# Substitutions in a minibinder against the cysteine protease RDL6

The binder covers a surface of RDL6, a probable cysteine protease from Arabidopsis thaliana, where leucine, methionine and alanine side chains form a nonpolar patch bordered by polar loops and acidic residues.

Target sequence: LPESVDWRQEGAVSEIKDQGTCNSCWAFSTVAAVEGLNKIVTGELISLSEQELVDCNLVNNGCYGSGLMDTAFQFLINNNGLDSEKDYPYQGTQGSCNRKQSTSNKVITIDSYEDVPANDEISLQKAVAHQPVSVGVDKKSQEFMLYRSCIYNGPCGTNLDHALVIVGYGSENGQDYWIVRNSWGTTWGDAGYIKIARNFEDPKGLCGIAMLASYPIKNSASNA

The starting design is a 63-residue minibinder with three helices: MSGERLTRMQLFVKFREIVKEHGTGLTEAQRRRIAREFVDEFSDHIDRPELFYEFLLEWLAKQ

Folding the sequences together gives this model.
Amino acid sequence: LPESVDWRQEGAVSEIKDQGTCNSCWAFSTVAAVEGLNKIVTGELISLSEQELVDCNLVNNGCYGSGLMDTAFQFLINNNGLDSEKDYPYQGTQGSCNRKQSTSNKVITIDSYEDVPANDEISLQKAVAHQPVSVGVDKKSQEFMLYRSCIYNGPCGTNLDHALVIVGYGSENGQDYWIVRNSWGTTWGDAGYIKIARNFEDPKGLCGIAMLASYPIKNSASNA
Amino acid sequence: MSGERLTRMQLFVKFREIVKEHGTGLTEAQRRRIAREFVDEFSDHIDRPELFYEFLLEWLAKQ
């Protein structure tokens, strides 16, 4: 395994987005993982629609919170892909499913998805070495919410309530960390990112980051 | 329990644990799909999550 990975350096991570007041972190986590995978497999980074997920992936509860990334990956498969951000722009509110008749087809497809073995940060590192990975965390601590810089090693529970994307990992001065993309705009954290301590003593990982990780699978560069 | 709703992620974690422990004749892909489908099917009624755990256990025992 590489000692460090940063998918932003490979052009596999779009600019930081902002979910606003819609509790749609699950959609932003899903989209970021799919955007990264598509870049890795096809060579193109295409910004994809979180709003389509919010409006159309009805079982995932839209703006009302705590949808699952696995359910959203399954939706992408069943829906034969997802529209671009440009074709289905983010509105930040719960809307009606409007599968626009843009040019005819969904932009990006995936074939399947897989869970990372839970409570195993080495397995998580192996997965992140290949692509960005969707994760859940517990964001309830004030210290997490007020994070600004450095490697976060503050208080954190394991009662998952927020979805993020790991886009890399590394070490600094003997401290291992995950590079984690949030969806709260660039003014939160370190330009929209948080470094979370990696290889934590609890196998669940700091903030429960190793409890609910998953990633999409795309076997060829073909889209619908 | 009233007013202290579990998140769907918390439900999914628990259902995966139940299916892993009690779904020994199933493949890992089957276990994951069952856990997700149970969350998708029952998340609208999460006021009494223990009833859903019991329902899942009974369902698995029949498999």

All structures and binding outcomes here are computed, and none has been measured. Each variant is made from the template, meaning the best design so far, and compared with it. Substitutions are always in the binder.

1. The Gln10→Leu + Arg32→Ser variant should bind less tightly than the template. In the starting binder, Gln10 on helix 1 rests against target Asn159. Arg32 on helix 2 forms a salt bridge with target Glu114 and a hydrogen bond to the backbone of target Tyr113. Serine lacks the reach and charge to do the same, but the variant cannot be placed reliably on the target, so the cause is uncertain. Neither substitution is kept.

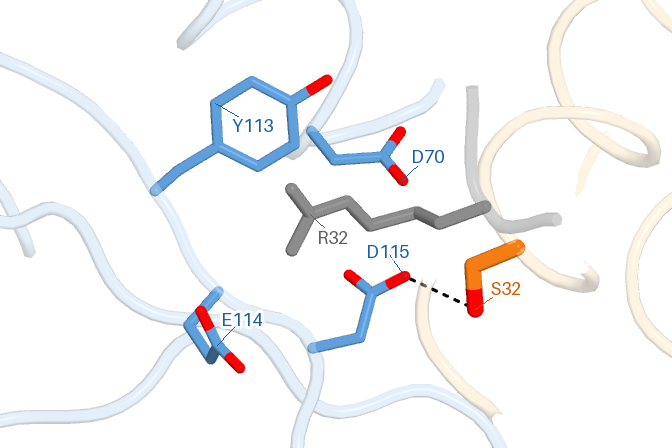
Arg32→Ser near target Tyr113, Glu114 and Asp115, with the old side chain gray, the new one orange and target residues blue. The close-ups each come from a single predicted structure, whose polar contacts are dashed; some don't hold up in repeat predictions, and the text doesn't count them.

2. Thr7→His + Gln10→His is expected to raise affinity greatly. In the loop before helix 1, His7 gives up threonine's hydrogen bond to the target Leu160 backbone and lies against target Ser66 as well as Asp161. His10 turns a simple contact with target Asn159 into a hydrogen bond. The binder also shifts, bringing its Asp47 to target Asn61 and its Leu51 to target Leu58 and Val59, while its Arg32 loses the salt bridge. The gain may come from this new seating, and neither histidine can be credited alone. This variant becomes the template.

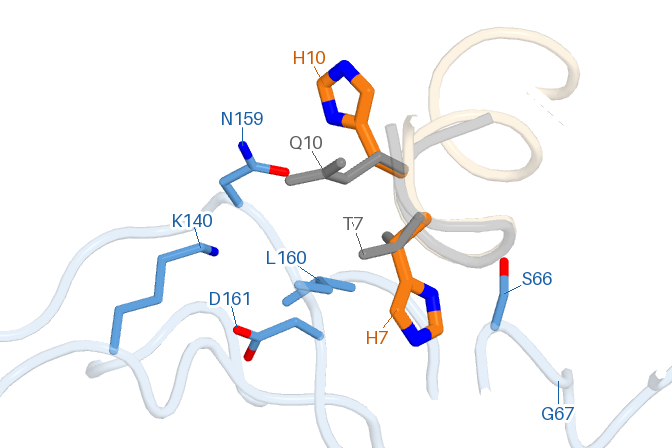
Thr7→His + Gln10→His beside target Ser66, Asn159, Leu160 and Asp161.

3. Carrying Arg48→Tyr + Leu51→Glu, the binder roughly matches the template in predicted binding. Arg48, in the loop before helix 3, hydrogen-bonds to the backbone of target Leu58, whereas tyrosine lies against Leu58 and Val59. On helix 3, Glu51 keeps leucine's contact with target Val59 but loses Leu58. Packing gained at one position may offset packing lost at the other. The template stays.

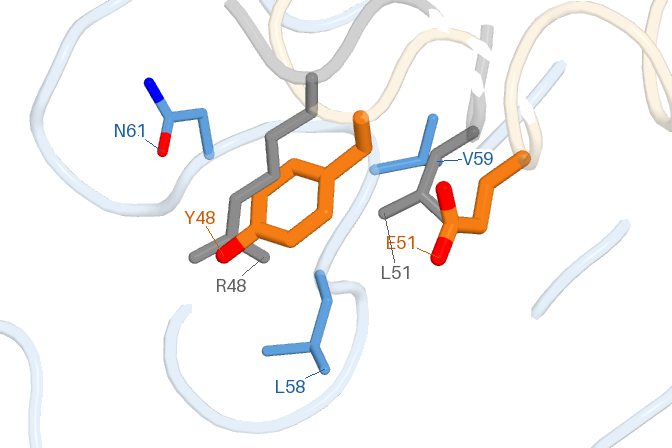
Arg48→Tyr + Leu51→Glu beside target Leu58, Val59 and Asn61.

4. If His7→Thr + Phe55→Leu is made, the binder is predicted to bind far worse. Thr7 regains its hydrogen bond to target Leu160 but leaves Ser66. On helix 3, Phe55 covers target Asp70 and Thr71, while the smaller leucine finds no lasting contact. The binder shifts, and its Arg8 comes away from target Ser66 and Leu68. Either substitution could drive this movement, and both are dropped.

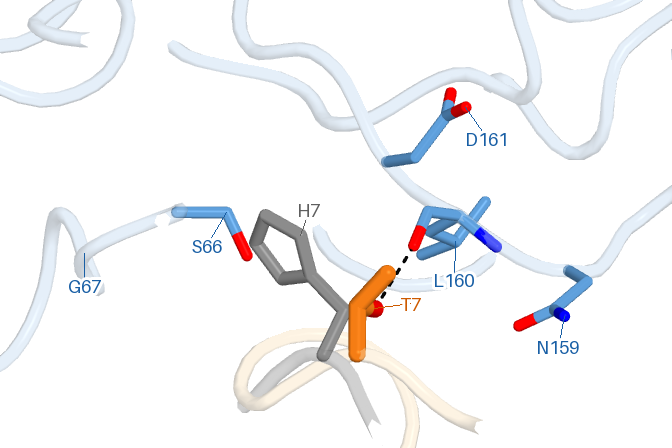
His7→Thr near target Ser66, Leu160 and Asp161.

5. The Arg48→Asn + Leu51→Tyr variant should bind far less tightly than the template. The old residues hold target Leu58 and Val59, and neither new one keeps a steady contact. The binder moves, and its His7 and Arg8 lose contacts with target Ser66. This suggests that releasing one edge of the interface can unsettle another part. The template is unchanged.

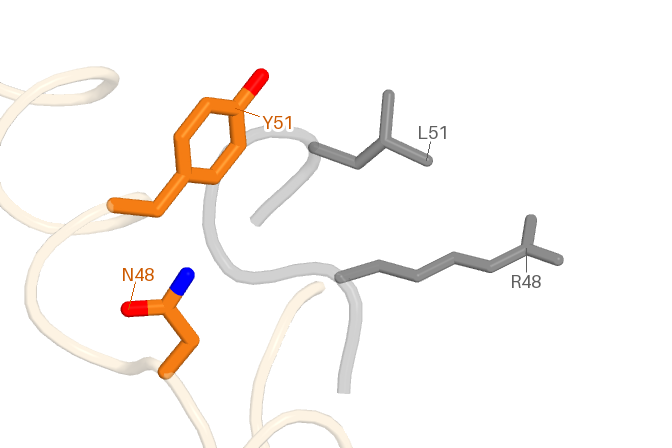
Arg48→Asn + Leu51→Tyr, with the old binder overlaid on the new pose and no target residue near enough to draw.

6. His7→Thr + Tyr53→Phe is expected to lower affinity sharply. Position 53 on helix 3 has no stable target contact with either ring. Thr7 again trades target Ser66 for Leu160, and the binder shifts, breaking the hydrogen bonds from its Arg8 to target Val59 and Ser66. The resemblance to variant 4 suggests that His7 helps seat this particular template, although neither variant changes it alone. The pair is discarded.

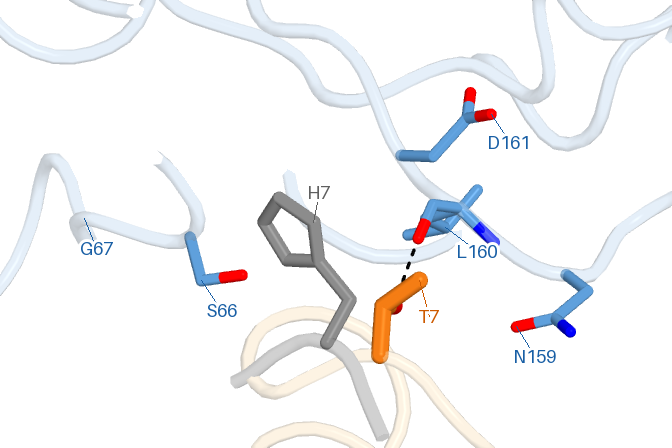
His7→Thr among target Ser66, Gly67, Leu160 and Asp161.

7. With Arg8→Leu + Leu51→Glu, the binder outperforms the template in modelled binding. At the start of helix 1, Leu8 loses arginine's hydrogen bond to target Val59 but still touches target Ser66 and Leu68, and its backbone still bonds to Ser66. A nonpolar side chain plausibly suits the neighbouring target leucine. Glu51 retains only target Val59. Elsewhere, binder Met9 gains target Asp161 and binder Val13 gains target Met211, while binder His10 loses its hydrogen bond. Both substitutions enter the template, their separate contributions unknown.

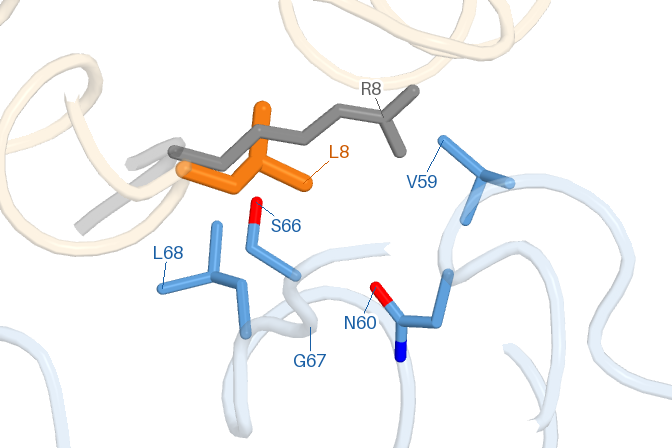
Arg8→Leu beside target Val59, Ser66 and Leu68.

8. If Phe55→Val + Glu58→Thr is made, the binder should bind about equally well. Both positions lie on helix 3. Valine preserves the contacts with target Asp70 and Thr71, so a ring appears dispensable here. Thr58 loses glutamate's hydrogen bond to target Asn78 and only grazes target Gln74 and Tyr113, with little apparent cost. The template is retained.

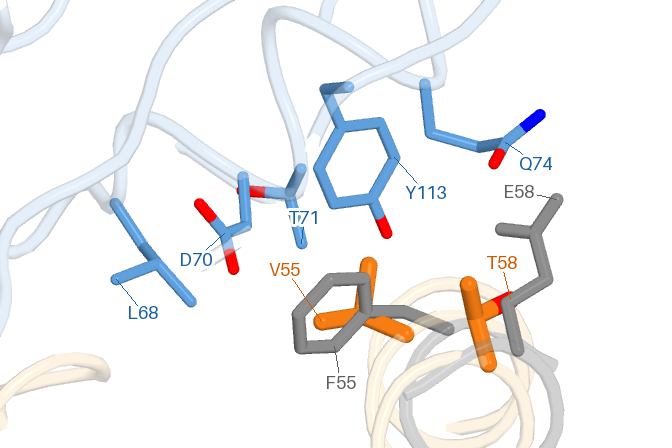
Phe55→Val + Glu58→Thr near target Asp70, Thr71, Gln74 and Tyr113, with the old binder overlaid on the new pose.

9. The Phe12→Gly + Lys62→Phe variant should bind much less tightly than the template. Phe12 on helix 1 sits against target Leu68, Asp70 and Leu212, whereas glycine scarcely reaches the leucines. Near the end of helix 3, Phe62 contacts target Ser112 and Tyr113 but loses lysine's hydrogen bond to the Tyr113 backbone. Glycine probably leaves a nonpolar gap and may loosen the helix, though the lost bond could also matter. Neither is carried forward.

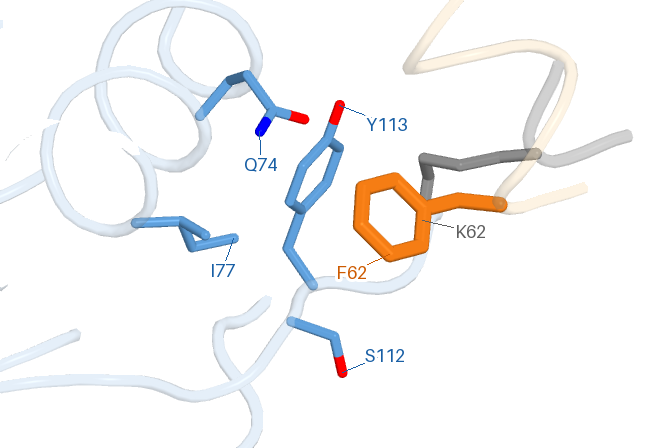
Lys62→Phe beside target Ser112 and Tyr113.

10. Phe52→Tyr + Glu58→Asn is expected to leave affinity essentially intact. On helix 3, Tyr52 keeps the contact with target Val59 and adds Thr71. The shorter Asn58 no longer holds target Gln74 or Asn78. As in variant 8, the contacts of binder Glu58 seem to contribute little, unless the accompanying substitution compensates. The template stays.

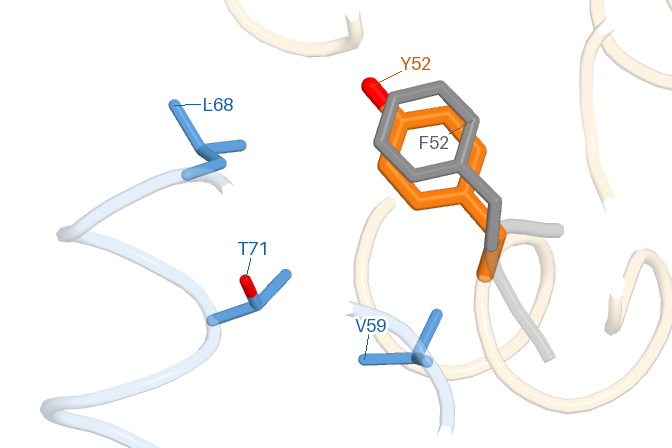
Phe52→Tyr near target Val59, Leu68 and Thr71.

11. Bearing Met9→Ile + Arg48→Leu, the binder falls far short of the template in predicted binding. Met9 on helix 1 extends among target Leu68, Met69, Leu160 and Leu212 to reach Asp161, His162 and Ala163. The shorter, branched isoleucine keeps the former group but misses the latter, suggesting that this pocket suits a long, flexible chain. Leu48 also loses arginine's contact with target Val59 and hydrogen bond to Asn61, so the cost may be shared. Both are dropped.

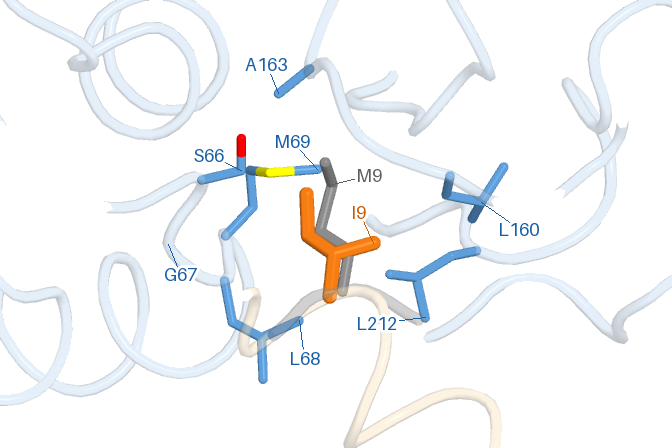
Met9→Ile among target Leu68, Met69, Leu160, Ala163 and Leu212.

12. If His10→Gln + Arg48→Tyr is made, the binder is predicted to bind better. The restored Gln10 touches target Asn159, as histidine does in the template. Tyr48 gives up the hydrogen bond to target Asn61 but spreads across Leu58, Val59 and Asn61. A broad ring may suit this partly nonpolar patch. However, Tyr48 brings no net gain in variant 3, so the benefit may depend on Gln10 or on the rest of the binder. This variant becomes the template.

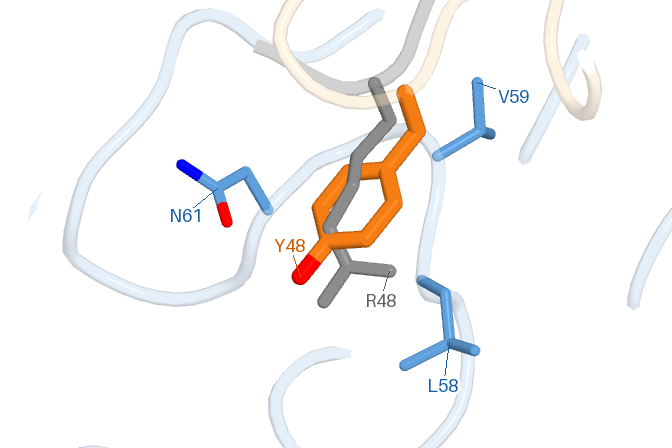
Arg48→Tyr beside target Leu58, Val59 and Asn61.

13. The His7→Gln + Met9→Thr variant should bind less tightly than the template. Gln7 preserves the contacts with target Ser66 and Asp161. Thr9 hydrogen-bonds to the target Leu160 backbone and still touches Leu212, but loses Met69, His162 and Ala163. Poorer filling of the pocket is the likelier cause, and the new hydrogen bond does not seem to compensate. Neither substitution is kept.

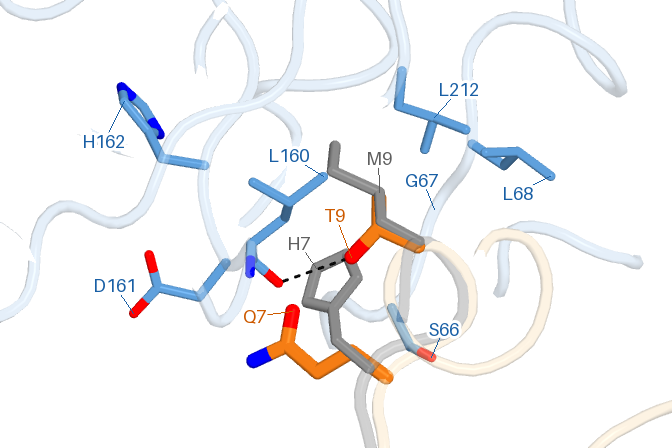
His7→Gln + Met9→Thr near target Ser66, Leu160, Asp161, His162 and Leu212.

14. His7→Thr + Tyr48→Asn is expected to leave affinity about the same. This time Thr7 bonds to the target Leu160 backbone while staying against Ser66 and Asp161. Asn48 replaces the ring's packing with a hydrogen bond to the target Leu58 backbone. Each of these residues appears earlier in variants that shift and lose much predicted affinity, so their effect seems to depend on whether the rest of the binder holds its place. The template is retained.

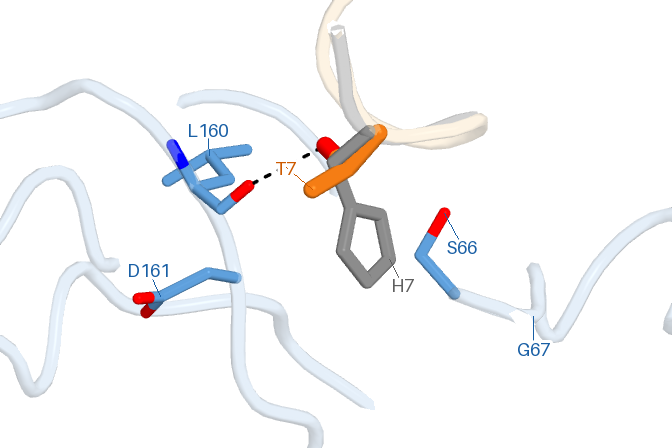
His7→Thr beside target Ser66, Gly67, Leu160 and Asp161.

The best design overall is variant 12: MSGERLHLMQLFVKFREIVKEHGTGLTEAQRRRIAREFVDEFSDHIDYPEEFYEFLLEWLAKQ

It differs from the start by Thr7→His + Arg8→Leu + Arg48→Tyr + Leu51→Glu. It is predicted to bind far better than the starting design, and its interface is modelled with confidence.

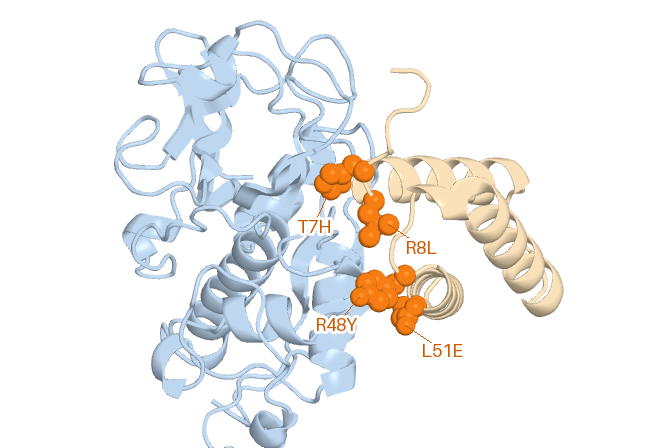
The final complex, with the target pale blue, the binder pale orange and the side chains that differ from the start as orange spheres.

The predictions favor a binder that lays nonpolar side chains from helix 1 into the target's nonpolar patch. Position 9 is best served by a long, unbranched methionine reaching target His162 and Ala163, and position 12 by a bulky ring against target Leu68 and Leu212. Leucine suits position 8, with its backbone bonded to target Ser66. Position 7 does best when it also touches Ser66, which histidine does in several templates and threonine only in one setting.

At the edge, the predictions favor a hold on target Leu58, Val59 and Asn61, through tyrosine packing or a hydrogen bond from binder position 48, supported by binder Asp47 and Glu51. Binder positions 52, 55 and 58 appear more tolerant. Although every comparison involves paired substitutions, the predictions argue against short or branched residues at position 9, glycine at position 12, and combinations that release the target's Leu58–Val59 patch or pull the binder away from target Ser66.